A tryptophan, the only one in the target, sat in a loop at one edge of the binding site. The target was a YdhG-like domain-containing protein from Sphaerotilaceae, and the site also took in the strand before that loop, a short helix and the N-terminal tail. The binder was a three-helix minibinder of 65 residues. Every structure and binding outcome described here was computed, and none was measured.

Target sequence: MRHLVRSSALVATYFDTLPPAQADIARALQRAVLAAAPDLDQVVKWGNLTFLHDGRHLLAISAHKAHVNLQVFCGAELAGGFPQLDGVGKGMRQLKQRQGQAVDDDLIARLVQACLALKTQSEH

Starting binder sequence: SAEESQAKFRKIFYQFLEDLQEAYGSKKKFQRASKKAGKKMNKLAKTSDPAVARYLFRFFFRLVN

Modelled complex:
């Protein structure tokens, strides 16, 4: 159906258009995020694969030439508990995932759950 | 180069994906987004190696057909 292209097809195509090294990292990050929270919505926004909970941006996968970032929209609030997060400023932080590094599924799961806990508190 | 052509394609294509997300359930918006992206991709293909051009259109046609 031409006008009924589902988000799963858009997401699959997003990965297929990345260079192979970045795609491998991005898929591993996606698998880790969805393993921790299988019901997150996924959209492509600003060139990133973005995960949403209840319409709010939670995380995004941002592919770069030498690495892939997992962007954490409320990362400043989590930085004290996650020294692996990079960045400065009031909100966003990122976890840099370099080529040749194994994705740490336990770290990603803890990060996803921490993000979800903050989203629940901030809905008010 | 092939790398430069693919990078230009990705920029066009990611905007196309965003437009399709906004066009979900609207035949008119879907046709407009597809026409816009197709026009930009055809222009890029004129300056691309034939193998790169086939690569560029494979993903586009997956979504519009």

In the starting model, the binder's first helix lay against the target's helix and strand. The following loop and second helix met the target's tail, while the third helix reached target Leu10, Thr13, Asp16 and Thr17. Each variant was made from, and compared with, the best design up to that point, called the reference.

The first variant changed Tyr24 to Gln, in the loop after the binder's first helix, and adding this edit was expected to make binding tighter. Tyrosine had rested against target Leu4 and Val5. Glutamine kept those contacts and added a hydrogen bond to the Val5 backbone, although binder Leu63 lost touch with target Leu10. An extended tail leaves backbone groups exposed, which probably suited the amide. Gln24 was carried forward.

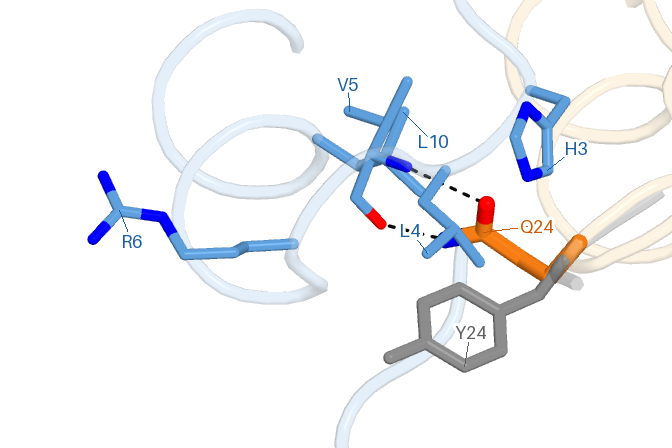
Tyr24 to Gln beside target Leu4 and Val5, with the old side chain in gray, the new one in orange and target residues in blue. Here and below, any dashes link polar atoms that lie close in one sampled model; the text follows the consensus of the predictions, so the two can differ.

The next variant combined binder Arg10 to Phe, Leu17 to Tyr and Glu18 to Trp in the first helix with Leu56 to Tyr in the third. According to the prediction, it was far worse at holding the target. In the reference, Arg10 and Glu18 had hydrogen-bonded to the backbones of target Thr17 and Trp46, respectively, while Leu17 lay against target Tyr14 and Val44. No reliable pose emerged. Lost hydrogen bonds and crowding were both plausible causes, but no single edit could be blamed.

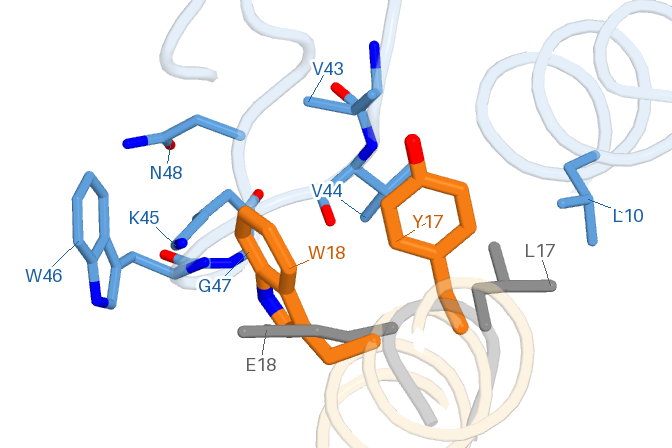
Leu17 to Tyr and Glu18 to Trp, laid onto the reference pose, near target Val44, Lys45 and Trp46.

Given Gln21 to Ile alone, late in the binder's first helix, predicted binding dropped sharply. Glutamine had fitted among target Leu10, Val43 and Val44 while hydrogen-bonding to the Val44 backbone. The variant could not be placed with confidence. Although the surroundings were hydrophobic, a branched side chain without an amide presumably left the strand's edge unsatisfied.

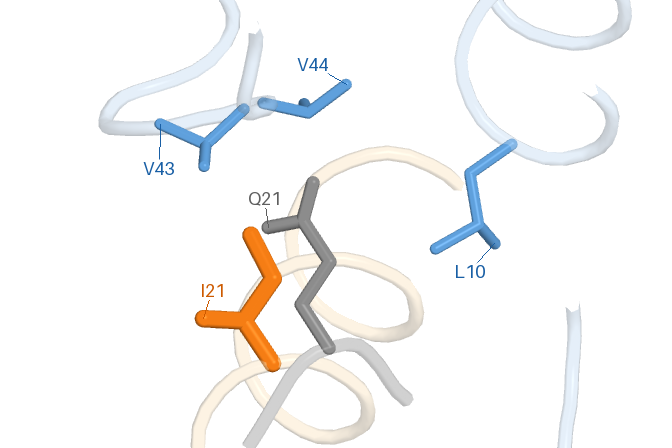
Gln21 to Ile, laid onto the reference pose, with target Leu10, Val43 and Val44.

For binder Glu3 to Met, Phe13 to Ile, Gln24 to Leu and Phe30 to Ala together, the modeled complex suggested looser binding than the reference. Glu3 had been peripheral, but Phe13 had covered target Thr13 and Thr17, and Phe30, in the second helix, had leaned on target Arg2, His3 and Val5. Leucine also lacked the amide of Gln24. The hold on the tail may have suffered, though the new pose was uncertain and the edits could not be separated.

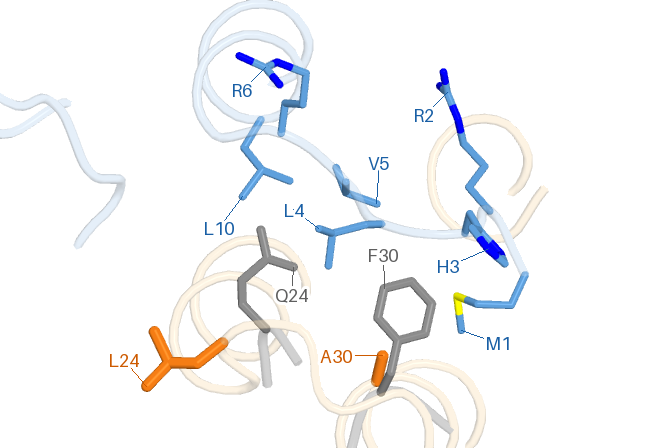
Gln24 to Leu and Phe30 to Ala along the target's tail, from Met1 to Arg6.

Adding Phe13 to Tyr and Phe59 to Tyr to the binder was expected to make binding much weaker. From the first and third helices, both rings had pressed on target Thr13 and Thr17, and Phe59 also on target Asp16. Each edit added only a hydroxyl. Burying such a group without a partner is costly, but with no dependable pose this explanation remained an inference.

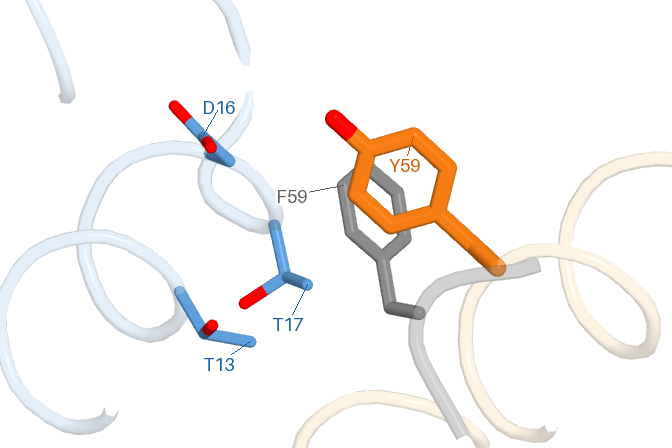
Phe59 to Tyr, laid onto the reference pose, facing target Thr13, Asp16 and Thr17.

According to the prediction, Phe59 to Asn by itself made the binder worse at holding the target. A broad nonpolar face against the target's helix gave way to a short polar group, and the model settled on no clear arrangement. Lost nonpolar packing was the likely cause, although this did not show that a ring was required.

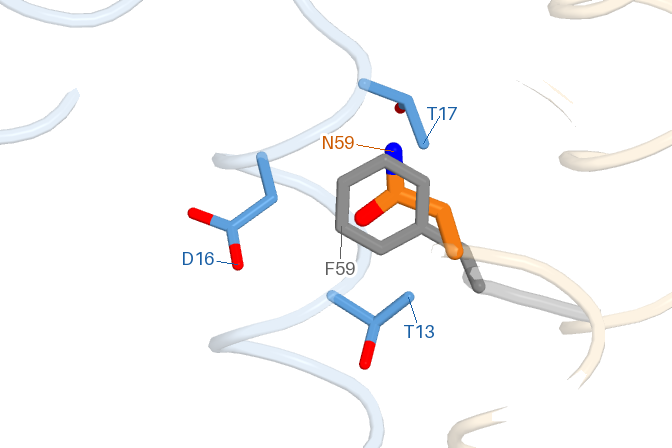
Phe59 to Asn beside target Thr13, Asp16 and Thr17.

With Phe30 to Ile in the binder's second helix, computed binding fell steeply. The flat ring had supported target Arg2, His3 and Val5, and the isoleucine variant had no trustworthy pose. Hydrophobicity alone was apparently not enough here. Nor did size explain everything, since the earlier combination containing alanine at this position had suffered less.

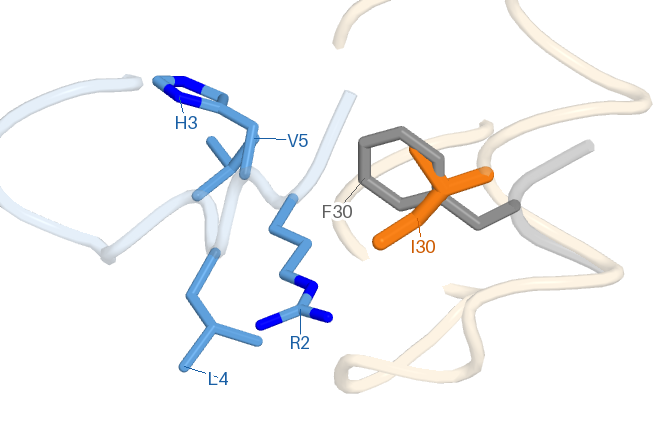
Phe30 to Ile next to target Arg2, His3 and Val5.

Modeling suggested that Gln24 to Phe, in the binder's loop, loosened binding greatly. Phenylalanine could not reproduce glutamine's hydrogen bond to the backbone of target Val5, and its own contacts were unresolved. Both aromatic residues tried here had now fared worse than glutamine, consistent with a preference for a flexible polar side chain.

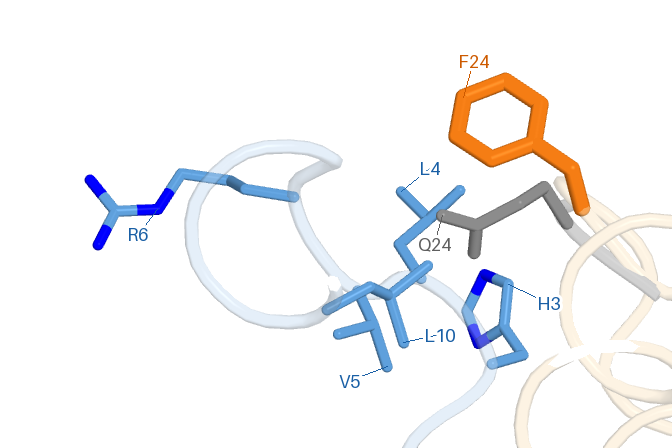
Gln24 to Phe, laid onto the reference pose, near target Leu4 and Val5.

Adding Lys27 to Gly, Phe30 to Asn, Tyr55 to Thr and Arg62 to Leu to the binder was predicted to make binding far weaker. In the second helix, Lys27 and Phe30 had both touched target His3. In the third, Tyr55 had hydrogen-bonded to the backbone of target Asp16, which Arg62 only grazed. The variant's placement was unreliable. Losing Phe30 was a reasonable suspect, and glycine can destabilize a helix, but neither effect was isolated.

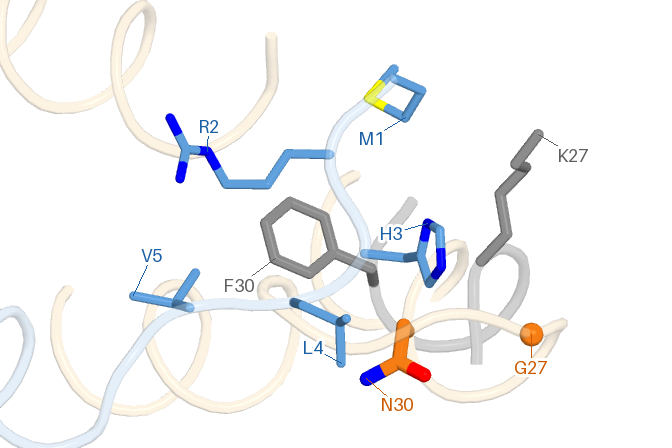
Phe30 to Asn and Lys27 to Gly, laid onto the reference pose, with target Met1 through Val5.

According to the prediction, Gln24 to Leu paired with Phe59 to Ser left the binder much worse at holding the target. One edit removed the amide that bonded to target Val5, and the other removed the ring lying on the target's helix. No convincing complex formed in the model, perhaps because separate parts of the interface were weakened at once.

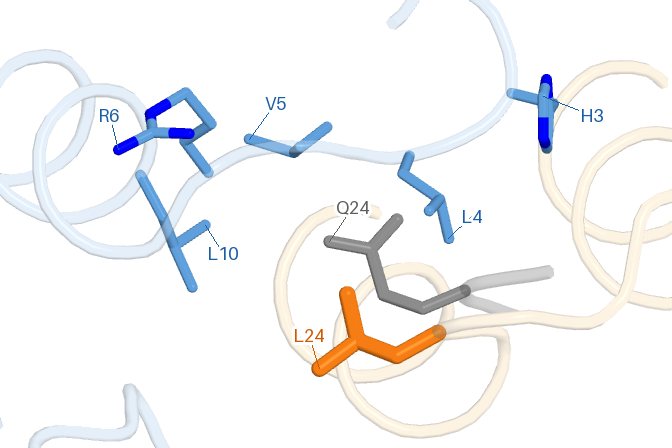
Gln24 to Leu beside target His3, Leu4 and Val5.

Given Tyr14 to Val in the binder's first helix, predicted binding rose. The tyrosine had touched the target's own Tyr14, Leu18 and Gly47 and hydrogen-bonded to target Thr17, whereas valine touched only Gly47. However, binder Arg10 left target Pro19 and gained hydrogen bonds to target Tyr14 and Thr17. The smaller residue probably made room for its neighbor, showing why an edit cannot be judged by its own contacts alone. Val14 joined the reference.

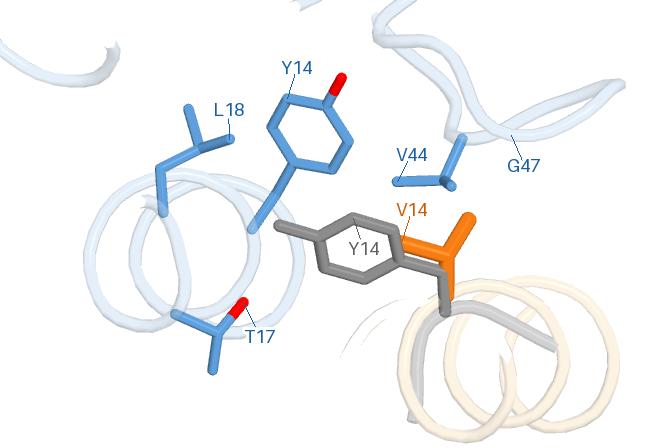
Binder Tyr14 to Val among target Tyr14, Thr17, Leu18 and Gly47.

The model indicated that binder Gln21 to Arg loosened binding severely. Arginine can donate hydrogen bonds, but it is longer than glutamine and charged, which probably suited the space among target Leu10, Val43 and Val44 poorly. Its actual placement was uncertain. Taken with the isoleucine result, this suggested that both size and a neutral polar tip mattered.

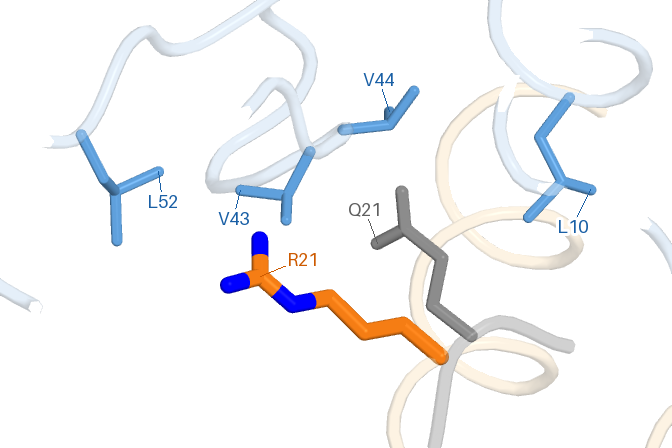
Gln21 to Arg, laid onto the reference pose, with target Leu10, Val43, Val44 and Leu52.

Adding Val14 to Phe, Glu18 to Asp, Gln21 to Tyr and Ser26 to Leu to the binder was expected to weaken binding greatly. Glu18 had reached the backbones of target Trp46 and Gly47, which the shorter aspartate might miss, while Ser26 in the loop had only brushed target His3. The variant also restored bulk at position 14 and replaced the sensitive Gln21. Without a credible pose, the loss could not be apportioned.

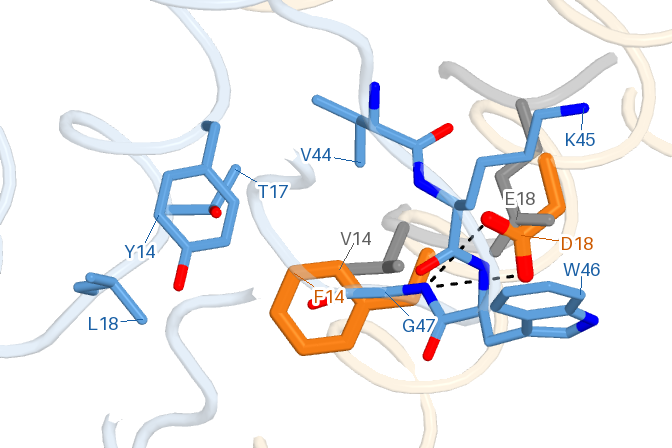
Glu18 to Asp and Val14 to Phe near target Tyr14, Lys45, Trp46 and Gly47.

According to the prediction, Leu56 to Tyr with Phe59 to Leu, both in the third helix, made the binder far better at holding the target. Tyr56 kept leucine's contact with target Thr17 and added a hydrogen bond to its backbone, while Leu59 lay against target Asp16 as phenylalanine had. Binder Gln6 also gained a bond to the Thr17 backbone, although binder Arg10, Phe13 and Leu17 each gave up some contact. Moving the ring along the helix may have improved the fit around the end of the target's helix, where backbone carbonyls tend to be free. Neither edit was tested alone, and both were kept.

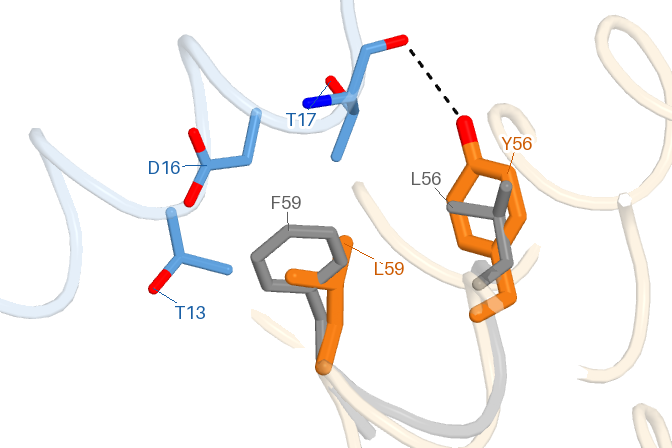
Phe59 to Leu and Leu56 to Tyr facing target Thr13, Asp16 and Thr17.

With binder Gln6 to His, Phe13 to Leu, Tyr56 to Phe and Val64 to Ile, computed binding rose. In the first helix, His6 preserved the bond to the backbone of target Thr17 and also met target Pro19, while Leu13 touched Thr17 in place of target Thr13. Phe56 stayed on Thr17 without the hydrogen bond, so that bond seemed dispensable in this setting. Ile64 remained marginal, near target Arg2. Binder Val14 and Leu59 also closed onto Thr17, suggesting a snugger nonpolar enclosure. All four edits were retained, with the credit shared.

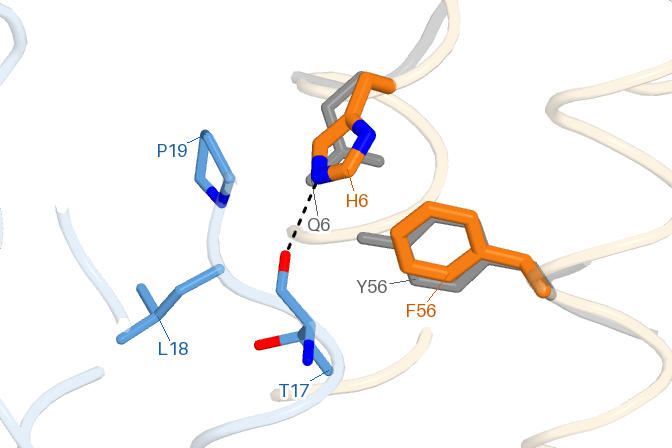
Gln6 to His and Tyr56 to Phe around target Thr17, Leu18 and Pro19.

The modeled complex suggested that Arg62 to Leu, in the binder's third helix, left binding about the same. Arginine had formed a salt bridge with target Asp16, whereas leucine found no lasting partner, and binder Lys27 lost contact with target Met1. Salt bridges open to water often contribute little, which may have applied here. The reference kept Arg62.

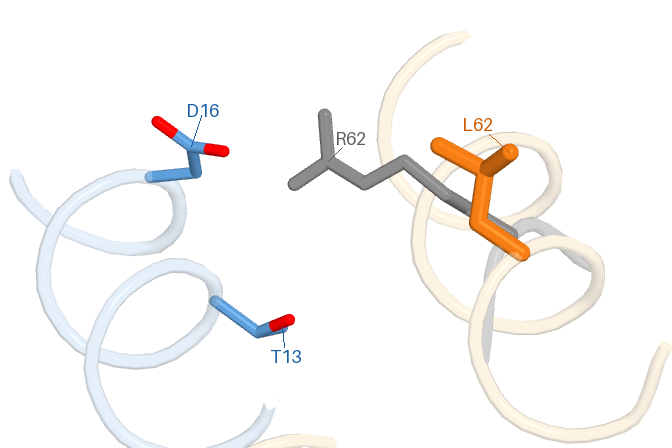
Arg62 to Leu near target Thr13 and Asp16.

The best design overall carried Gln6 to His, Phe13 to Leu, Tyr14 to Val, Tyr24 to Gln, Leu56 to Phe, Phe59 to Leu and Val64 to Ile. It was predicted to bind far better than the start, with a confidently modeled interface.

Final binder sequence: SAEESHAKFRKILVQFLEDLQEAQGSKKKFQRASKKAGKKMNKLAKTSDPAVARYFFRLFFRLIN

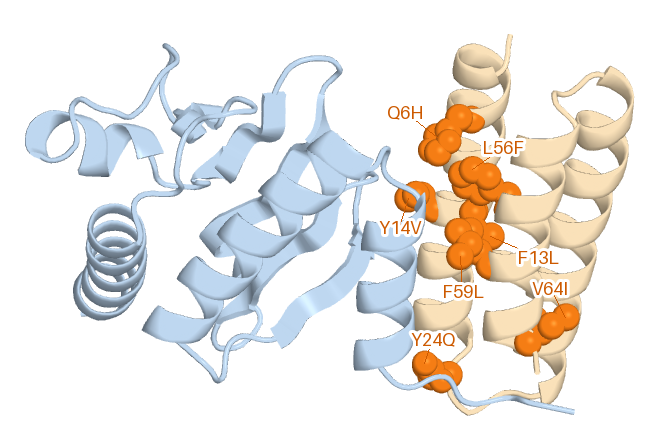
The whole final complex, with the target in pale blue, the binder in pale orange and side chains that differ from the start as orange spheres.

Taken together, the predictions favored a binder that offered polar partners to the target's exposed backbone and surrounded target Thr17 with mostly nonpolar side chains. Single edits gave the firmest evidence: glutamine at binder position 21 for the strand at Val44, glutamine at 24 and phenylalanine at 30 for the tail, and a small valine at 14 beside binder Arg10. Combined edits supported histidine at 6, leucines at 13 and 59, and an aromatic ring at 56. Binder Arg10, Leu17 and Glu18 stayed in the interface but were never tested individually, while the charge at 62 appeared optional.

The predictions disfavored replacing either glutamine with a hydrophobic residue, putting arginine at 21, removing the ring at 30, or placing a short polar residue at 59. Combinations that added aromatic bulk to the first helix also fared badly, so the preferred binding face there was compact, with its hydrogen-bonding side chains left intact.